A leucine just after the opening methionine sat in a loop at one end of the binding site on this target, an ArsR/SmtB family transcription factor from Pseudomonadota. The rest of the site was largely helical. All structures and effects described here came from computational predictions of the interface, and none was measured.

Target sequence: MLENQQLISFFKALASEKRQEILIQIFLDGESHSVSEVAERANIALSTASTHLTILKREKILVSEKKGKDVLYQGNRKYLANVFQALSERFSCC

Starting antibody Fv: VH: EVQLVQSGAEVKKPGESLKISCKASGYTFTDSLIGWVRQMPGKGLEWMGIIHPEKSITRYSPSFQGQVTISADKSISTAYLQWSSLKASDTAMYYCARKENLNSPFDYWGQGTLVTVSS VL: DIQMTQSPSSLSASVGDRVTITCQASQDDTPLVNWYQQKPGKAPKLLIYDDTSLQTGVPSRFSGSGSGTDFTLTISSLQPEDIATYYCQQYYPFSPETFGQGTKVEIK

Predicted starting complex, target first:
Amino acid sequence: MLENQQLISFFKALASEKRQEILIQIFLDGESHSVSEVAERANIALSTASTHLTILKREKILVSEKKGKDVLYQGNRKYLANVFQALSERFSCC
Amino acid sequence: EVQLVQSGAEVKKPGESLKISCKASGYTFTDSLIGWVRQMPGKGLEWMGIIHPEKSITRYSPSFQGQVTISADKSISTAYLQWSSLKASDTAMYYCARKENLNSPFDYWGQGTLVTVSS
Amino acid sequence: DIQMTQSPSSLSASVGDRVTITCQASQDDTPLVNWYQQKPGKAPKLLIYDDTSLQTGVPSRFSGSGSGTDFTLTISSLQPEDIATYYCQQYYPFSPETFGQGTKVEIK
Repeated sequence: MLENQQLISFFKALASEKRQEILIQIFLDGESHSVSEVAERANIALSTASTHLTILKREKILVSEKKGKDVLYQGNRKYLANVFQALSERFSCC
Repeated sequence: EVQLVQSGAEVKKPGESLKISCKASGYTFTDSLIGWVRQMPGKGLEWMGIIHPEKSITRYSPSFQGQVTISADKSISTAYLQWSSLKASDTAMYYCARKENLNSPFDYWGQGTLVTVSS
Repeated sequence: DIQMTQSPSSLSASVGDRVTITCQASQDDTPLVNWYQQKPGKAPKLLIYDDTSLQTGVPSRFSGSGSGTDFTLTISSLQPEDIATYYCQQYYPFSPETFGQGTKVEIK
């Protein structure tokens, strides 16, 4: 039951053309990126980029770290792999 | 700032009921989960269960299923841990702690409620 | 379900020493591990989440690592205020979360 709500929230975070673009085009390199860098590379307003990154972070798809006044985001690749591996295990069972 | 404030220490006798509370502030209560963790005297941390307050959906550790009731009142941002009949073995410190979502760490903890059950 | 075995159960070290605490997961599902510090008489406090990420406000002398089923908390230079019991906690989706049994750290 709680797992169903978590999965719904997780997939809603991925159910955005722009958030998939951000994840695939910017965060697959395993590096950290600032909100302003994401906004520039995705050609969106700073506030829009911040909202997308917050949605992805809330679902643990990204993690963030403050470095001085900047907030840097990075892909949470082990968590993503674990979610899809656990789902694969559940669908393959029984 | 996120805070979890728990009800005060309790001294009870075996067979009595008890409901302890955890009042949350500094965030939207229904957007996060509250978990309960037991620590028996001199022992480690034991996860008891968790509640998502929006619809009061709970999940219990197998060791605690049927032993306690976890509930919440979202109108006053408060979670509860409840026993219908205390045992001497329920003597422990009880913590509430917040998770941003089901898969997150316990990032904020209450100060603890000491429950002592003795004749 | 994944069990976490923490070692050592306790240790004594001098101020300035490097301290290493390990947790081992019982299954090869490569869970994510969080680390908590509990000072005497206090509530636990989150130190490290998702193996390596440092929680806001935690000193940089704390670090975490994980590989396969083995997870490590390291204190690079032990300080007097680090006297505490340290707990690992594992997470893997759709599985119950579990704590390690704790490691008590004392100053010689």

In the starting model, the heavy chain gathered around the target's Leu2, while the light chain lay along the helix running from Lys78 to Arg90. Residues are numbered sequentially along each chain, without an antibody numbering scheme. Each trial modified the best design so far, called the incumbent.

## Trial 1

The binder bearing heavy-chain N103T and light-chain P31G was predicted to stick far less well than the starting design. It found no reliable pose. Heavy-chain Asn103 had hydrogen-bonded to the target's Tyr79 and, through its backbone, to Lys60. Branched threonine may have fitted poorly there, or glycine may have loosened the light-chain loop that held the target's Lys78.

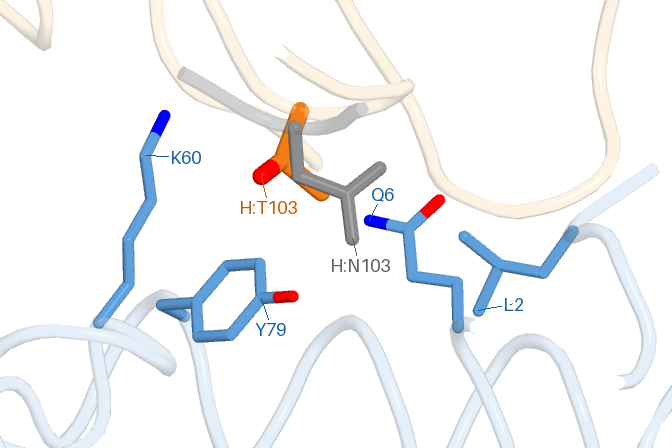
Heavy-chain N103T is shown with the old side chain in gray, the new one in orange, and target Leu2, Gln6, Lys60 and Tyr79 in blue. Only one of the repeated predictions is pictured each time, with dashes for its possible hydrogen bonds; the text counts only contacts that most of the models share.

## Trial 2

The light-chain D50R and Y91L form was predicted to grip much less tightly than the incumbent. Its placement was uncertain. Light-chain Asp50 had formed a salt bridge with the target's Lys60, so arginine probably turned attraction into repulsion. Light-chain Tyr91 also gave up the ring that had rested against the target's Tyr79.

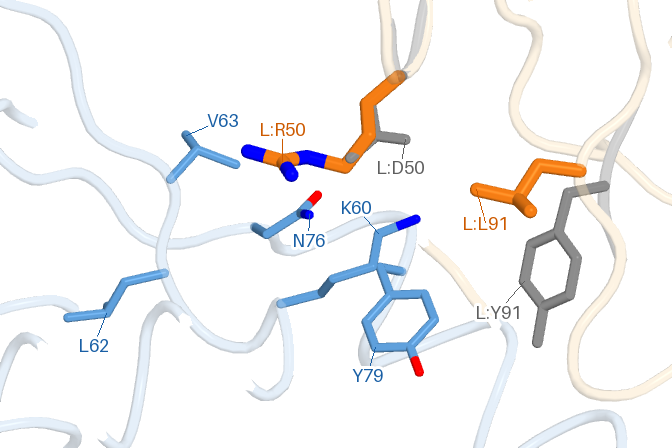
Light-chain D50R and Y91L are shown with target Lys60, Asn76 and Tyr79.

## Trial 3

Light-chain Y92M and F94L yielded a binder expected to hold far less firmly. No dependable pose emerged. Light-chain Tyr92 had lain against the target's Asn82 and Ala86, and Phe94 against Glu3, Leu7, Ala86, Leu87 and Arg90. Both replacements were hydrophobic, suggesting that this surface also required the breadth of at least one ring.

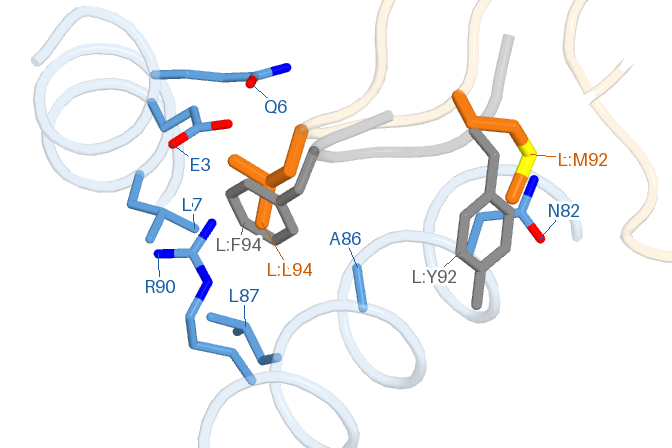
Light-chain Y92M and F94L are shown with target Leu7, Asn82, Ala86, Leu87 and Arg90.

## Trial 4

With heavy-chain L102Y and light-chain P31K, the binder was predicted to stick about as well as the incumbent, which was retained. The new tyrosine kept the leucine's contacts with the target's Leu2 and Gln6, trading Glu3 for Gln5 and Ser9. Light-chain Lys31 preserved the hydrogen bond to the target's Lys78, which used the binder's backbone and so did not require proline.

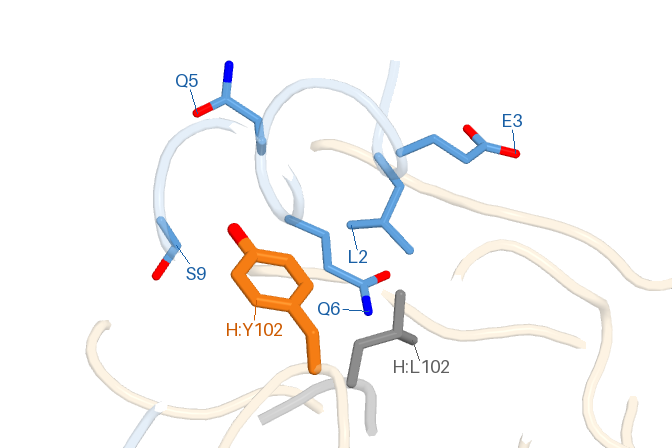
Heavy-chain L102Y is shown with target Leu2, Glu3, Gln5, Gln6 and Ser9.

## Trial 5

The light-chain P31L and S95Q form gripped much more tightly in the prediction and became the incumbent. Leu31 kept the backbone bond to the target's Lys78, while light-chain position 95 made no lasting contact before or after.

The changes appeared elsewhere. Light-chain Thr30 gained packing on the target's Lys78 and Ala81, and heavy-chain Arg59 replaced His52 against Leu2. Light-chain Leu32 and Tyr92 lost packing on Lys78 and Asn82, respectively. The loops may have settled more favorably, but neither substitution could be credited alone.

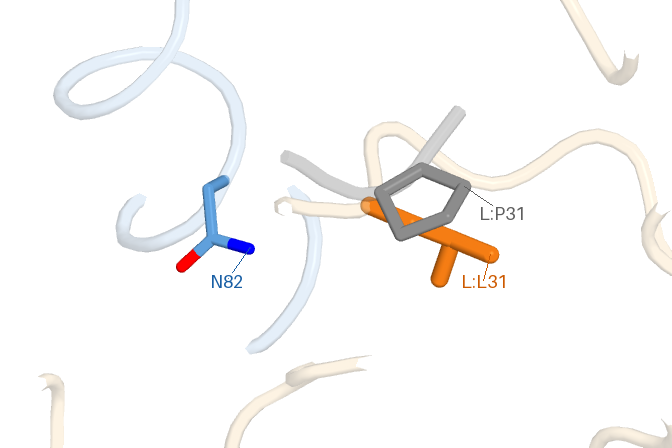
Light-chain P31L is shown with target Asn82.

## Trial 6

Light-chain L31G and E97W produced a binder with a far weaker predicted hold. Its pose could not be established. Glycine could in principle still bond to the target's Lys78, but its flexibility may have unsettled the loop, as in trial 1. Light-chain Glu97 had made no persistent target contact, so any harm from tryptophan was not explained by a lost interaction.

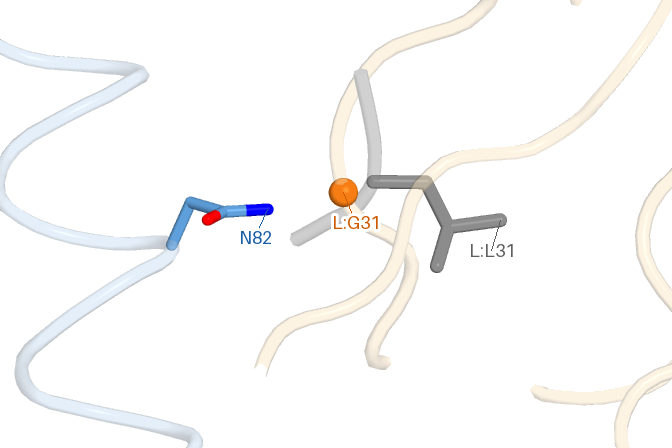
Light-chain L31G is shown with target Asn82.

## Trial 7

The binder carrying heavy-chain R59T and light-chain Y92V was expected to stick far less well than the incumbent. It lacked a credible pose. Heavy-chain Arg59 had formed a salt bridge with the target's Glu3, and light-chain Tyr92 by now hydrogen-bonded to Glu89 and the Ala86 backbone. Threonine lacked the charge and valine the hydroxyl, and both were probably too short.

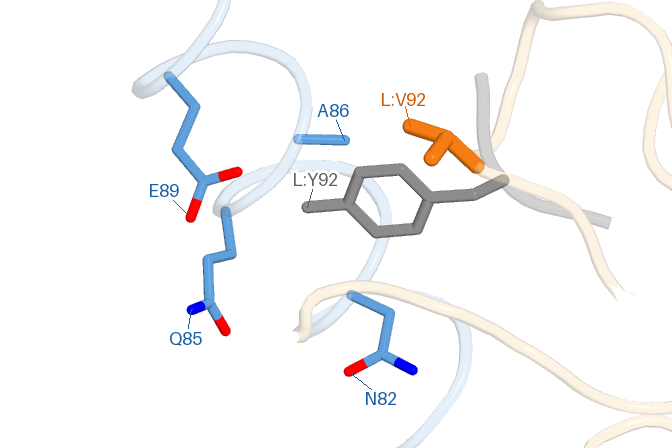
Light-chain Y92V is shown with target Asn82, Gln85, Ala86 and Glu89.

## Trial 8

The heavy-chain H52Y and light-chain Y91L form had a much looser computed grip. Heavy-chain Tyr52 packed on the target's Leu2, which histidine had only grazed, and heavy-chain Lys55 gained a hydrogen bond to Gln5. Light-chain Leu91 kept its backbone bond to the target's Asn82 but lost both the packing there and the tyrosine's hydrogen bond to Gln6. Those losses plausibly outweighed the gains.

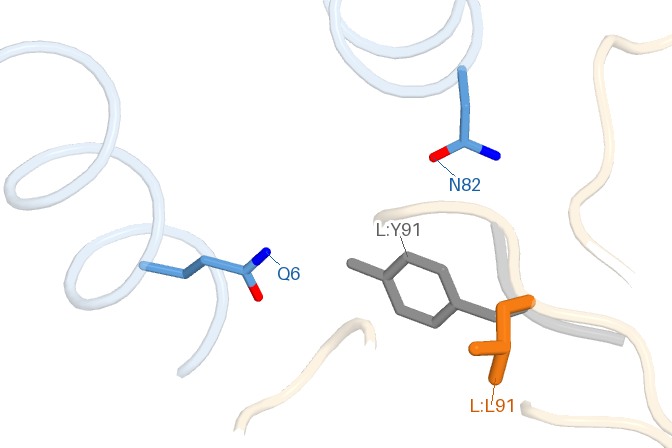
Light-chain Y91L is shown with target Gln6 and Asn82.

## Trial 9

Heavy-chain N103S and light-chain L32Y gave a binder predicted to hold far less firmly. No convincing complex formed in the model. Serine may have been too short to reproduce the asparagine's bond to the target's Tyr79. Alternatively, the larger light-chain Tyr32 may have crowded Tyr79 and Asn82, where leucine had fitted.

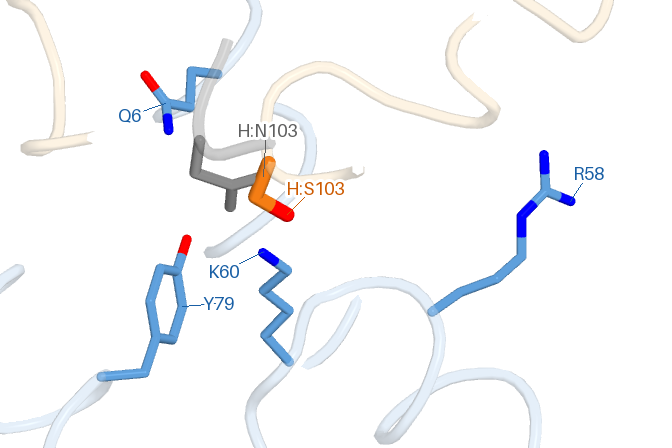
Heavy-chain N103S is shown with target Gln6, Lys60 and Tyr79.

## Trial 10

With heavy-chain S104N and light-chain F94H, predicted binding fell far below the incumbent's. The pose was unresolved. Heavy-chain Ser104 had only brushed the target's Lys60, whereas light-chain Phe94 had packed among Met1, Glu3, Ala86, Leu87 and Arg90. A smaller, polar ring in that partly hydrophobic patch seemed the likelier cause.

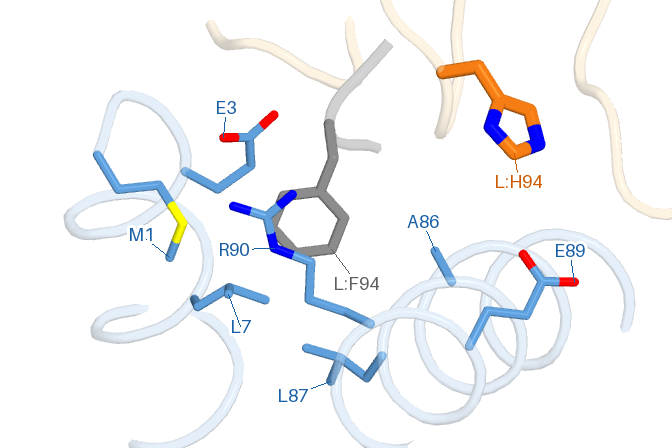
Light-chain F94H is shown with target Met1, Glu3, Ala86, Leu87 and Arg90.

## Trial 11

The heavy-chain L33Y and light-chain T30P form was predicted to grip more tightly and became the incumbent. Heavy-chain Tyr33 packed against the target's Leu2, which leucine had scarcely reached. Light-chain Pro30 retained packing on the target's Lys78, Ala81 and Asn82 and the backbone bond to Asn82, while exchanging hydrogen bonds to Gln85 for packing.

Some packing was lost nearby, including that of heavy-chain Ile50 on Leu2. The larger ring, a stiffer light-chain loop, or both may have more than compensated.

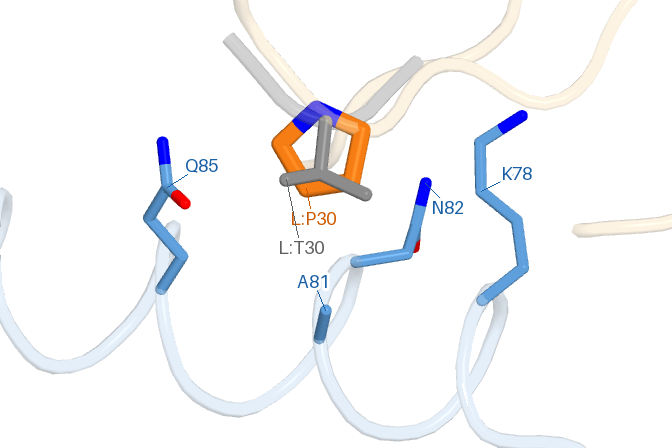
Light-chain T30P is shown with target Lys78, Ala81, Asn82 and Gln85.

## Trial 12

Heavy-chain L102I and light-chain Y92R yielded a far weaker predicted grip than the incumbent's. The binder could not be placed reliably. Arginine might have paired with the target's Glu89, but probably could not mimic the tyrosine's packing and hydrogen bond at Ala86. Isoleucine, branching closer to the backbone than leucine, may also have fitted poorly against the target's Leu2 and Glu3.

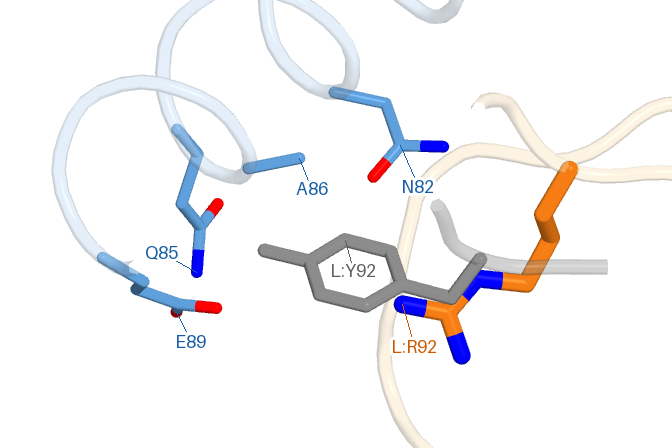
Light-chain Y92R is shown with target Gln85, Ala86 and Glu89.

## Trial 13

The binder bearing heavy-chain N103Q and light-chain Y92E was predicted to stick less well. It adopted a different pose, in which heavy-chain Gln103 bonded to the target's Gly30, Gln74, Gly75 and Arg77, away from Lys60 and Tyr79. Light-chain Glu92 made no lasting contact. Repulsion from the target's Glu89, or the longer amide at heavy-chain position 103, may have disfavored the original arrangement.

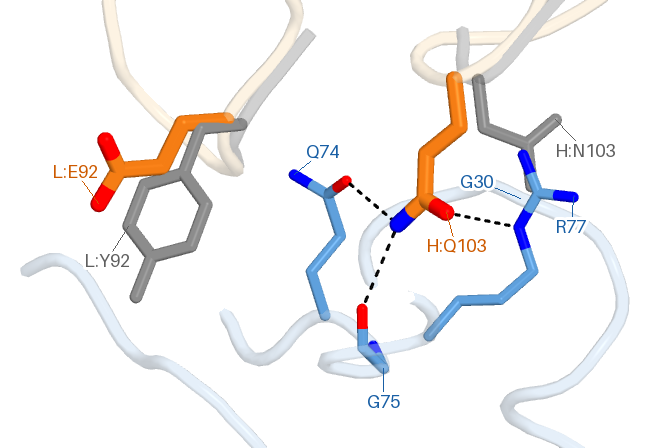
Heavy-chain N103Q and light-chain Y92E are shown with target Gly30, Gln74, Gly75 and Arg77.

## Trial 14

The heavy-chain H52Y and light-chain P30G form was expected to grip much less tightly. No trustworthy pose was found. Glycine removed the proline ring that had lain against the target's Lys78, Ala81, Asn82 and Gln85, and probably freed the loop. Heavy-chain His52 had only skimmed the target's Leu2 and Gln5, but tyrosine there had also accompanied the decline in trial 8 and may have contributed.

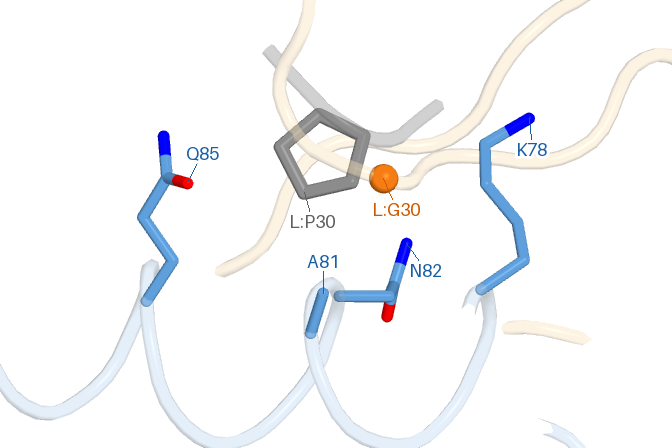
Light-chain P30G is shown with target Lys78, Ala81, Asn82 and Gln85.

## Trial 15

Heavy-chain N103M and light-chain P93T gave a binder with a far less firm modelled hold. The pose shifted, placing heavy-chain Met103 against the target's Gly30, Gln74, Gly75 and Arg77. Light-chain Thr93 met the target's Val63 and Gln74, whereas proline had packed on Asn82 and Ala86. Losing either the asparagine's amide or the proline's constraint could have undermined the original fit.

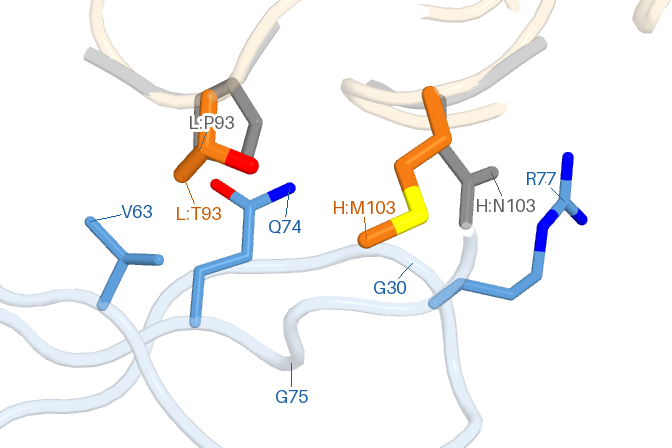
Heavy-chain N103M and light-chain P93T are shown with target Gly30, Val63, Gln74 and Arg77.

## Trial 16

The binder with heavy-chain Y33I and light-chain F94K was predicted to stick far less well than the incumbent. Its position remained uncertain. Isoleucine removed the ring that had covered the target's Leu2. Lysine would have brought a positive charge beside the target's Leu87 and Arg90, probably a poor match for both.

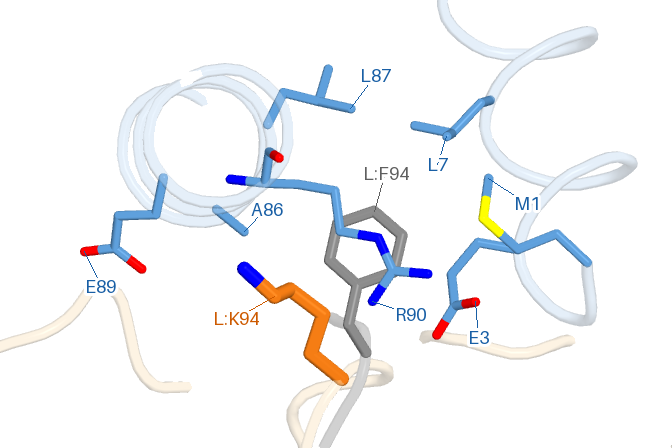
Light-chain F94K is shown with target Met1, Glu3, Leu87 and Arg90.

## What the target wanted

The best design came from trial 11 and carried heavy-chain L33Y with light-chain T30P, P31L and S95Q. Its interface was modelled with confidence, and its predicted binding far exceeded that of the start.

Final sequence: VH: EVQLVQSGAEVKKPGESLKISCKASGYTFTDSYIGWVRQMPGKGLEWMGIIHPEKSITRYSPSFQGQVTISADKSISTAYLQWSSLKASDTAMYYCARKENLNSPFDYWGQGTLVTVSS VL: DIQMTQSPSSLSASVGDRVTITCQASQDDPLLVNWYQQKPGKAPKLLIYDDTSLQTGVPSRFSGSGSGTDFTLTISSLQPEDIATYYCQQYYPFQPETFGQGTKVEIK

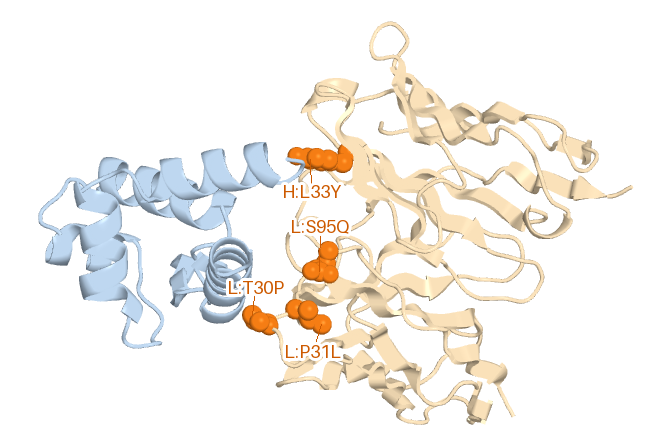
The final complex shows the target in pale blue, the binder in pale orange, and side chains differing from the start as orange spheres.

Because substitutions came in pairs, individual preferences remained inferences. On the heavy chain, the predictions favored enclosing the target's Leu2 with Tyr33, Ile57 and Leu102, although tyrosine was tolerated at 102. They also favored positively charged Arg59 opposite Glu3 and the short amide of Asn103 between Lys60 and Tyr79.

On the light chain, they favored nonpolar Phe94 against the target's Met1, Ala86 and Leu87, with hydrogen-bonding tyrosines at 91 for Gln6 and at 92 for Ala86 and Glu89. Compact Pro30 and Pro93 lay along the target helix, Leu31 supplied a backbone bond to Lys78, and Leu32 packed on Tyr79. Acidic Asp50 and Asp51 complemented the target's Lys60 and Lys78.

The predictions argued against glycine at light-chain positions 30 and 31, charge reversal opposite the target's Lys60, and replacement of heavy-chain Asn103 or the light-chain aromatics at 91, 92 and 94, even by seemingly similar residues.